# Side-chain replacements in a nanobody against a VapC family toxin

A largely helical surface that mixes aliphatic, aromatic and charged side chains poses a chemical problem: a binder must cover the nonpolar groups without stranding nearby charges away from water. Here that surface belongs to a VapC family toxin of a type II toxin-antitoxin system from Betaproteobacteria, and the binder is a nanobody. All structures and binding effects come from computer modelling, with none measured.

Target sequence: MPLLDASAILAYLHGEPGWQAVEPAILDGSAYASPVNVAEVLGKLIDRGVPPDDAQASLAILDLKPLPFAAQEATETARLRAQTRSRGLSLGDRACLATARLHGMAVVTADRVWLDLADSLRLDIQCIRPDASASH

Starting nanobody: EVQLVESGGGLVQPGGSLRLSCTASGMIGLVKAIGWYRQAPGNQRELAATIRFLEPPKYADSVKGRFTISRDKNTVYLQMNSLKPEDTAVYYCHLSRYVLGGGLLDYWGQGTQVTVSS

The predicted pose of the binder on its target:
Amino acid sequence: MPLLDASAILAYLHGEPGWQAVEPAILDGSAYASPVNVAEVLGKLIDRGVPPDDAQASLAILDLKPLPFAAQEATETARLRAQTRSRGLSLGDRACLATARLHGMAVVTADRVWLDLADSLRLDIQCIRPDASASH
Amino acid sequence: EVQLVESGGGLVQPGGSLRLSCTASGMIGLVKAIGWYRQAPGNQRELAATIRFLEPPKYADSVKGRFTISRDKNTVYLQMNSLKPEDTAVYYCHLSRYVLGGGLLDYWGQGTQVTVSS
Repeated sequence: MPLLDASAILAYLHGEPGWQAVEPAILDGSAYASPVNVAEVLGKLIDRGVPPDDAQASLAILDLKPLPFAAQEATETARLRAQTRSRGLSLGDRACLATARLHGMAVVTADRVWLDLADSLRLDIQCIRPDASASH
Repeated sequence: EVQLVESGGGLVQPGGSLRLSCTASGMIGLVKAIGWYRQAPGNQRELAATIRFLEPPKYADSVKGRFTISRDKNTVYLQMNSLKPEDTAVYYCHLSRYVLGGGLLDYWGQGTQVTVSS
């Protein structure tokens, strides 16, 4: 049910603050990811010096459930551009949110800025960072 | 933090078999390799078998054909067949993982004794 964005996946892989919030969905096999965000994670691991085959292996061991990224996801990603323009969200960020909206999924992210979008996008967004109290 | 817990060691006659297991827990993302090293008395620790995910296992020449490493999720096994007195050693589970910035960290279990004698 939970759709992980790239930041949540990276937090789990590196043991960054809040990674424990991601772990239950990994261990019980319920975590999803868009191939756009998987590509983003792989790219960031490679940029940080992880060999490509090792980066791929690390992702494979998580056994994230794939979702399609086809024409309807691409169109919804573009529709979100206007709604998110002032927040500086990347293409990958918008792809994650669009996929969640089309499939009725909760989003798991390490980026607290996304919490500000939950109501306007009508999405259930969870931030994994320990600073959840900042969501007054 | 990664923790490695080994089991399965013991005393066995020459020609016998043992199966070692090692369960990894904690931050086990970004694993490069997991496997088994061994150290006989008076010797340096040496690789016995290792597996990188998505690649064929690698073995020391001294154990090829007799030992088989396999993985099931976060547990790695070493099936040791046709054991010889020369296989007597403490067997250590080893895991290497990448950290932020591309460096490697190595983690070791506490070891399990394998003794092959008449």

Numbering is sequential along each chain and follows no antibody scheme. Initially, the binder's CDR1 lies against target L13, H14, G15, W19 and L45. CDR2 meets target Q56, A57 and I61, and its R52 forms a salt bridge with target D54. CDR3 spans target L13, H14, R48, V50, P51 and D54. Each variant is compared with the baseline, the best design up to that point.

## K32→D

The CDR1 replacement K32→D makes the nanobody less likely to bind, by the model. The lysine only grazes target D54, but aspartate would bring a like charge near it. Repulsion may explain why the variant has no reliable pose.

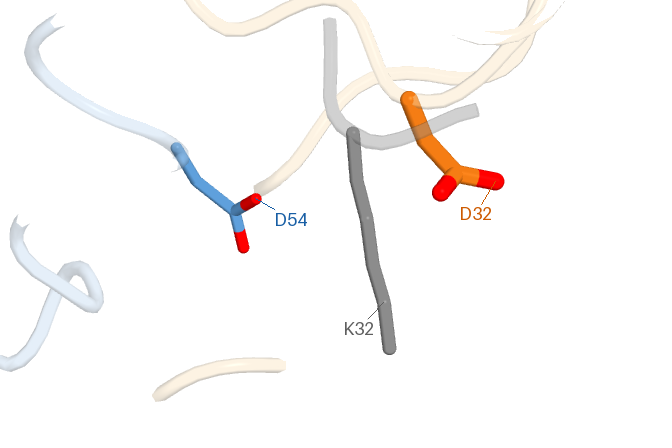
K32→D beside target D54, with the old side chain gray, the new one orange and target residues blue. Each close-up shows one of several predicted models, with close polar atoms joined by dashes; the discussion ignores those that don't recur across predictions.

## Y98→L and G102→W

With Y98→L and G102→W in CDR3, the model finds binding less likely. Binder Y98 rests on target V50, P51 and D54 and hydrogen-bonds to D54, while G102 forms a backbone hydrogen bond with target R48. The variant removes a ring and loads a flexible turn with bulk, and either could account for its uncertain placement.

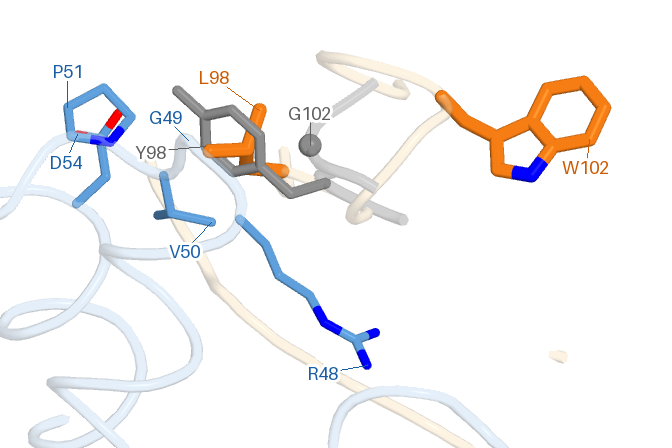
Y98→L and G102→W with target R48, V50, P51 and D54.

## G26→H

G26→H in CDR1 leaves the predicted likelihood of binding essentially unchanged. Glycine brushes target W19 and E23, whereas histidine packs against W19. That added contact apparently offers too little, and the baseline keeps glycine.

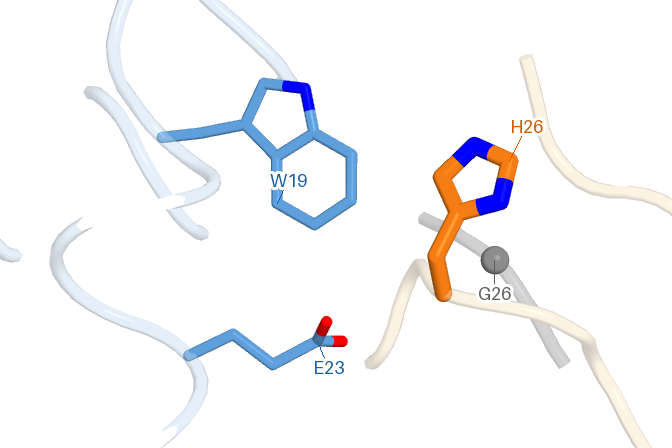
G26→H near target W19 and E23.

## Y98→D and L100→G

The CDR3 pair Y98→D and L100→G is less likely to bind, according to the model, and cannot be placed with confidence. Aspartate would set a negative charge where the ring meets target D54. Glycine also removes the side chain that lies against target H14 and R48.

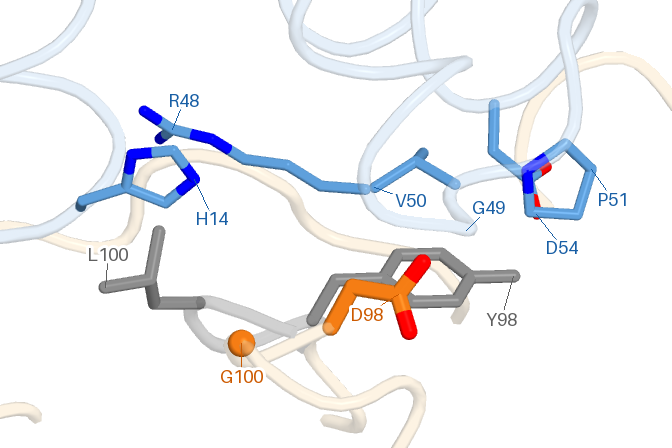
Y98→D and L100→G laid onto the baseline pose, with target H14, R48, V50, P51 and D54.

## L30→W and Y98→W

Combining L30→W in CDR1 with Y98→W in CDR3 lowers the modelled chance of binding. Binder L30 nestles against target L13, H14 and L45, where an indole may be too large. No dependable pose emerges, and the effects of the two tryptophans cannot be separated.

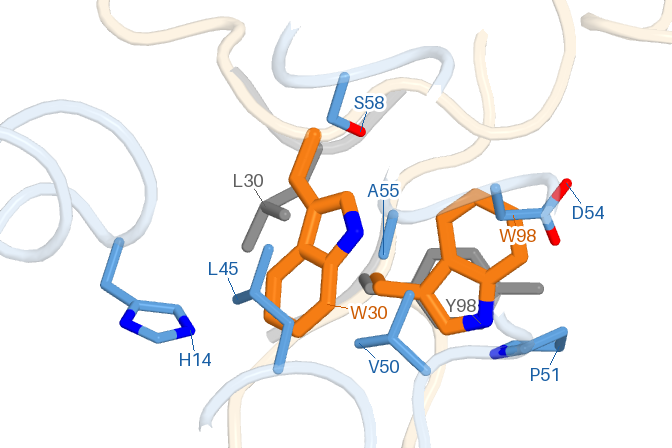
L30→W and Y98→W superimposed on the baseline pose, with target H14, L45, V50, P51 and D54.

## G26→W and I28→Y

Together, G26→W and I28→Y in CDR1 make binding far more likely, by the model. Binder W26 spreads across target Y12, L13, H14, G15 and W19, while M27 gives up its contact with G15. Binder Y28 reaches target Y12, L27, I61 and L62, where isoleucine had no lasting contact. The rings probably help by covering previously exposed nonpolar surface. This variant becomes the baseline.

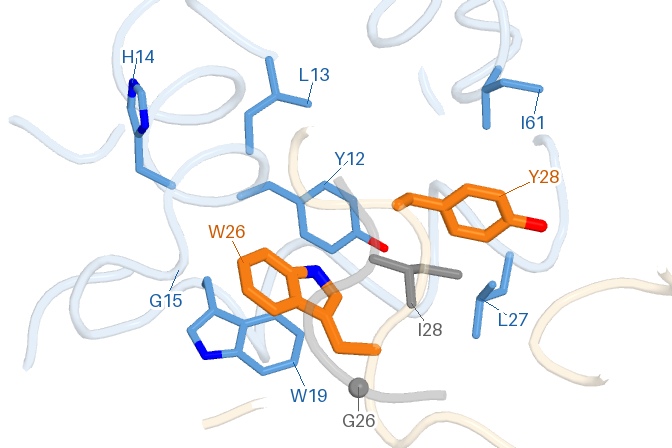
G26→W and I28→Y among target Y12, H14, W19, L27 and I61.

## W26→G and G29→A

A variant with W26→G and G29→A in CDR1 is predicted to be much less likely to bind. Alanine packs on target L13, which the original glycine only skims, but position 26 retains just faint contact with target Y12 and E23. A methyl group seems poor compensation for an indole.

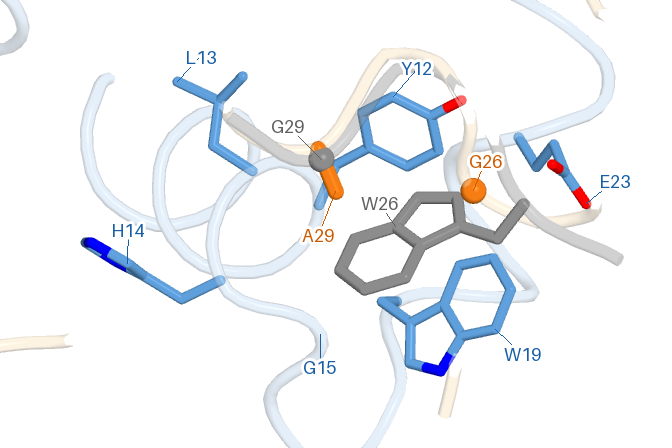
W26→G and G29→A with target Y12, L13, W19 and E23.

## Y98→E and G102→I

For Y98→E with G102→I in CDR3, the model judges binding far less likely and finds no convincing pose. Glutamate would face the like charge of target D54, and a β-branched isoleucine could distort the backbone that bonds to target R48. Either may be responsible.

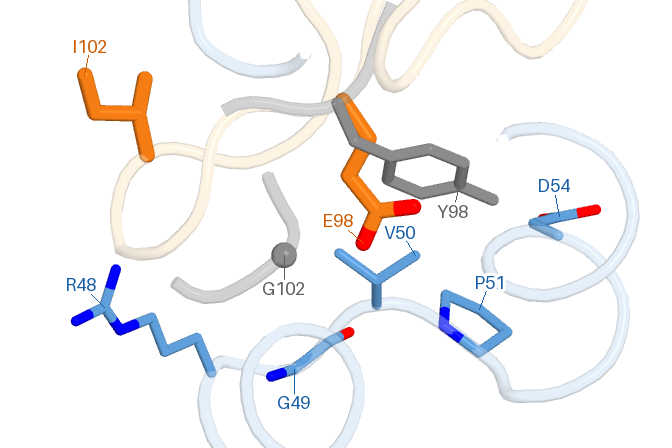
Y98→E and G102→I laid onto the baseline pose, with target R48, V50, P51 and D54.

## W26→G

On its own, W26→G sharply reduces the predicted chance of binding, which isolates the value of this CDR1 tryptophan. Glycine scarcely reaches target Y12, W19 and E23. Binder Y28 also loses target L27 and L62, and binder G102 loses its bond to target R48, suggesting that the indole steadies the wider interface.

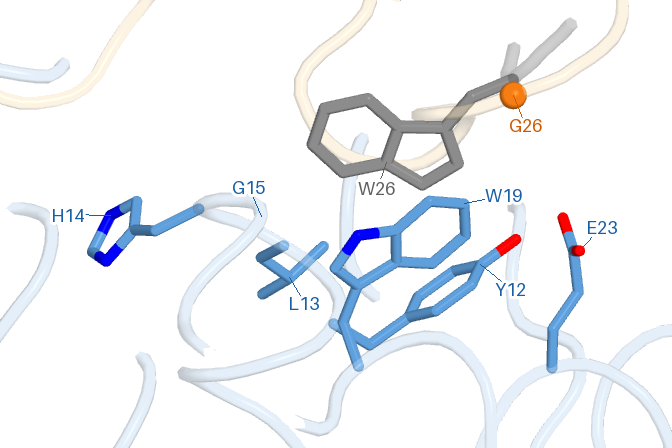
W26→G against target Y12, L13, H14, G15 and W19.

## G29→S and R97→Y

G29→S in CDR1 and R97→Y in CDR3 leave the nanobody much less likely to bind in the model, with its position unresolved. Binder R97 donates a hydrogen bond to the backbone of target L13, which tyrosine may be unable to reproduce. Serine also adds a polar group near target Y12 and L13, so the cause is ambiguous.

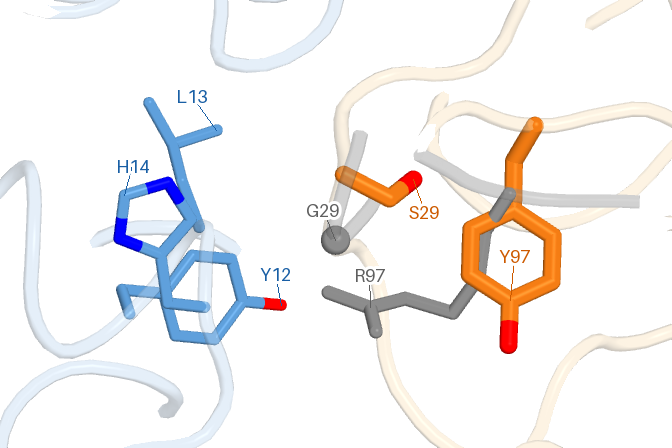
G29→S and R97→Y near target Y12, L13 and H14.

## L30→F and L54→I

Binding becomes far less likely, by the model, with L30→F in CDR1 and L54→I in CDR2. Binder L30 fits against target L13, H14 and L45, and binder L54 against target A57. Both replacements remain hydrophobic, so shape is the likelier problem, although no trustworthy pose shows where.

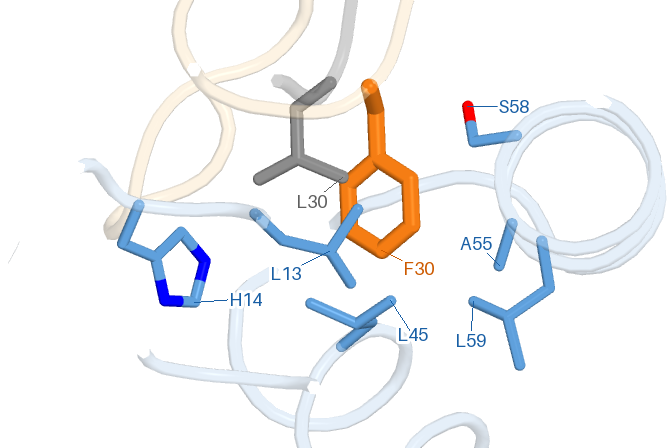
L30→F with target L13, H14, L45 and S58.

## W26→G and L30→A

The model rates the CDR1 pair W26→G and L30→A as much less likely to bind. Glycine only grazes target E23, and alanine trades target L13, H14 and L45 for V50. The loop settles differently: binder G29 and V31 gain hydrogen bonds to target L13 and S58, while Y28 leaves target L27, I61 and L62 for W19. Since W26→G alone causes a large loss, alanine's share is unclear.

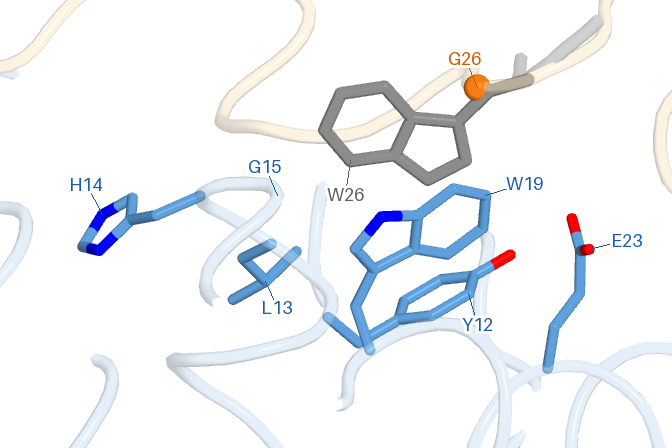
W26→G with target Y12, H14, W19 and E23.

## Y28→F and F53→M

Introducing Y28→F in CDR1 and F53→M in CDR2 makes predicted binding less likely. Phenylalanine keeps target Y12, I61 and L62 but misses L27, while methionine keeps target I61 and adds A57. The missing hydroxyl or the exchange of a rigid ring for a flexible chain could be at fault.

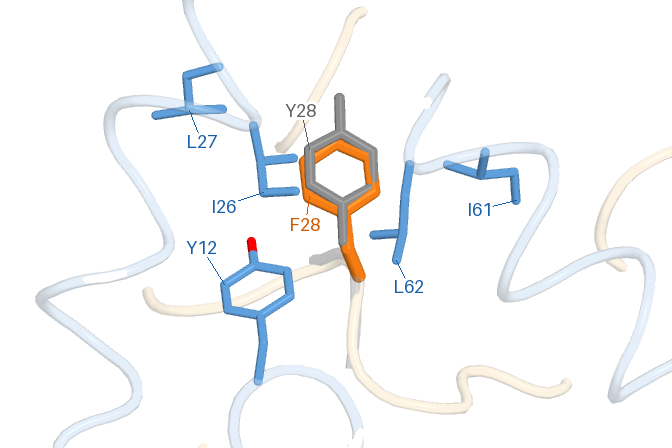
Y28→F among target Y12, L27, I61 and L62.

## Y98→W and L100→D

With Y98→W and L100→D in CDR3, the nanobody is more likely to bind, by the model. Tryptophan still covers target V50, P51 and D54, though without tyrosine's hydrogen bond. Aspartate turns simple packing on target R48 into a salt bridge and touches H14. Charge pairing plausibly helps, but neither replacement is tested alone. Both enter the baseline, and the earlier setback with Y98→W now points more toward its partner, L30→W.

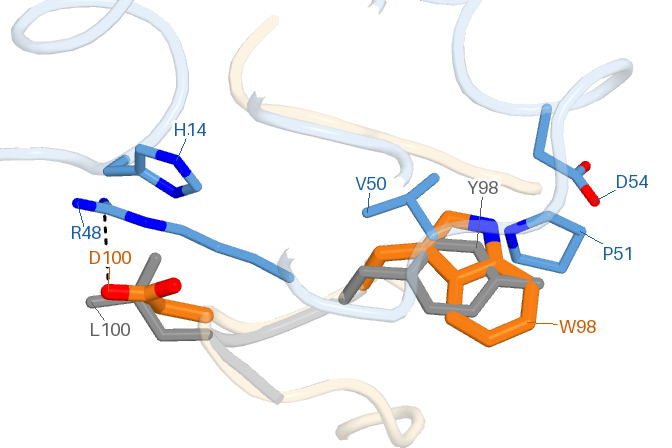
Y98→W and L100→D with target H14, R48, V50, P51 and D54.

## L54→P

L54→P in CDR2 raises the modelled likelihood of binding and is carried forward. Proline rests on target A57 just as leucine does, so the local contact explains little. Elsewhere, binder K32 gains a salt bridge with target D54, and framework K73 and N74 reach target L27. Binder Y28, D100 and G102 lose contacts with target L62, H14 and R48, respectively. A stiffer loop may be shifting how the nanobody sits.

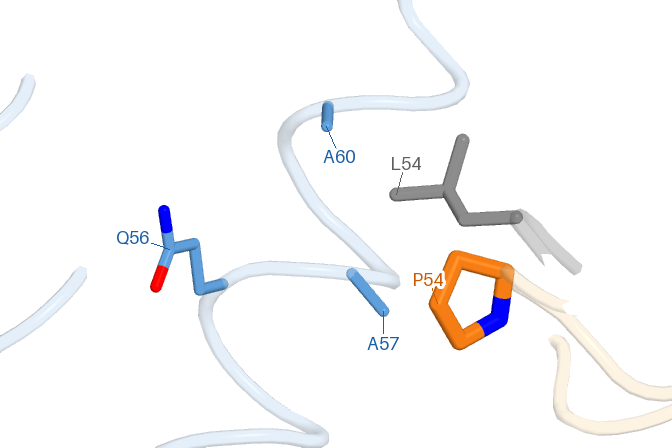
L54→P beside target Q56, A57 and A60.

## W26→G

In this baseline, W26→G makes binding less likely, according to the model. The CDR1 tryptophan now hydrogen-bonds to the backbone of target Y12 as well as covering the patch around it. Glycine only brushes target W19 and E23, and binder Y28 loses target Y12 and L27, again suggesting that one ring supports the other.

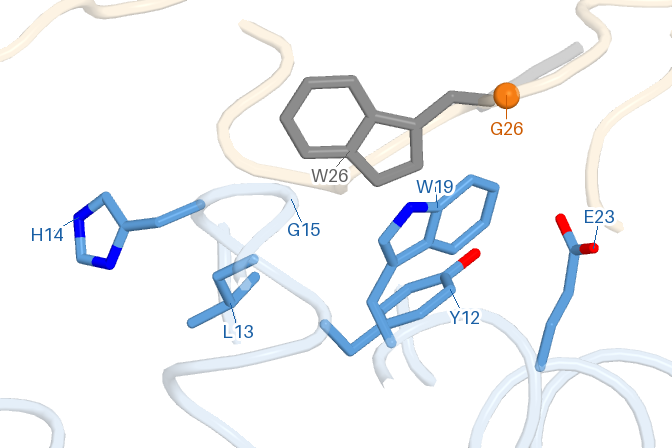
W26→G with target Y12, H14, G15, W19 and E23.

## V31→L

The model finds the CDR1 variant V31→L more likely to bind. Valine hardly reaches target S58 and I61, whereas leucine packs on I61 and makes a backbone hydrogen bond to S58. Framework K73 also gains a salt bridge with target D28. The longer side chain probably fills a gap, and it joins the baseline.

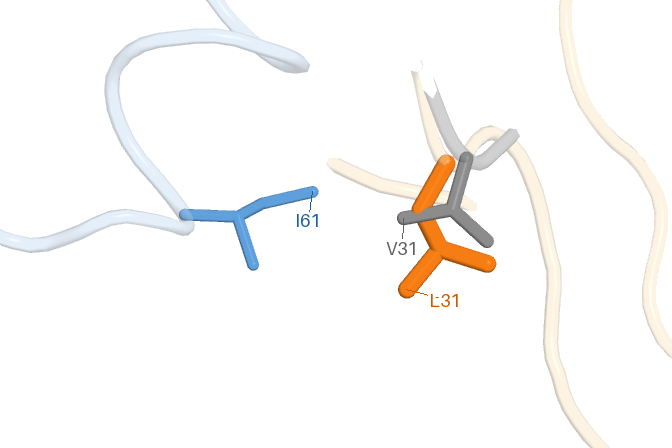
V31→L next to target I61.

## L30→T and W98→L

L30→T in CDR1 with W98→L in CDR3 is far less likely to bind, by the model, and yields no settled pose. Threonine is shorter and more polar than the leucine lying on target L13 and L45. At position 98, leucine offers target V50, P51 and D54 less surface than the indole. Both changes could weaken packing.

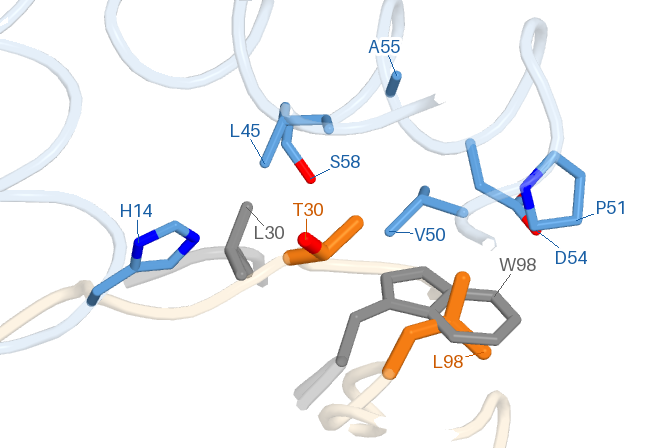
L30→T and W98→L with target H14, L45, V50, P51 and D54.

## The resulting design and what the target favors

The best design carries G26→W, I28→Y, V31→L, L54→P, Y98→W and L100→D. By the model, it is far more likely to bind than the starting nanobody, and its interface is confidently placed.

Final nanobody: EVQLVESGGGLVQPGGSLRLSCTASWMYGLLKAIGWYRQAPGNQRELAATIRFPEPPKYADSVKGRFTISRDKNTVYLQMNSLKPEDTAVYYCHLSRWVDGGGLLDYWGQGTQVTVSS

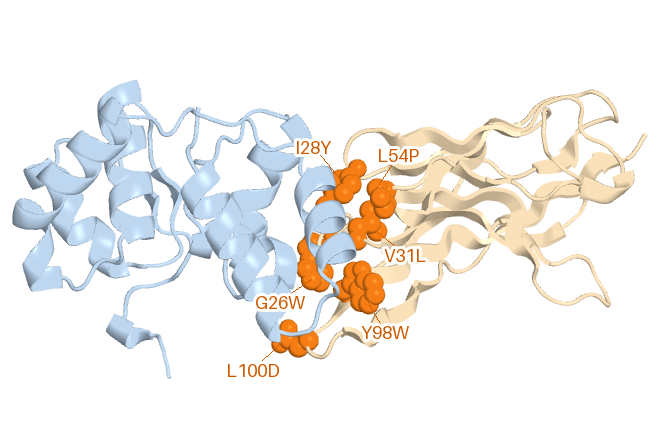
The final complex, with the target pale blue, the binder pale orange and side chains that differ from the start as orange spheres.

The predictions favor broad aromatic coverage from CDR1. Tryptophan at binder position 26, over target Y12, H14, G15 and W19, has the clearest support, and tyrosine at 28 extends the coverage to target L27, I61 and L62. Leucine suits position 30, against target L13 and L45, and position 31, against target I61. In CDR2, the favored design keeps phenylalanine at 53 on target I61 and has proline at 54. In CDR3, it keeps an aromatic ring at 98 over target V50 and P51.

Around this packing, the model favors complementary polar groups: binder K32 with target D54, binder D100 with target R48, and binder K73 with target D28. Binder R97 and G101 add hydrogen bonds to the target backbone at L13 and R48.

The predictions argue against glycine at binder position 26 and acid at 32. More tentatively, since these come only from paired replacements, they disfavor acidic or aliphatic residues at 98, larger or smaller ones at 30, bulk at 102 and the loss of arginine at 97.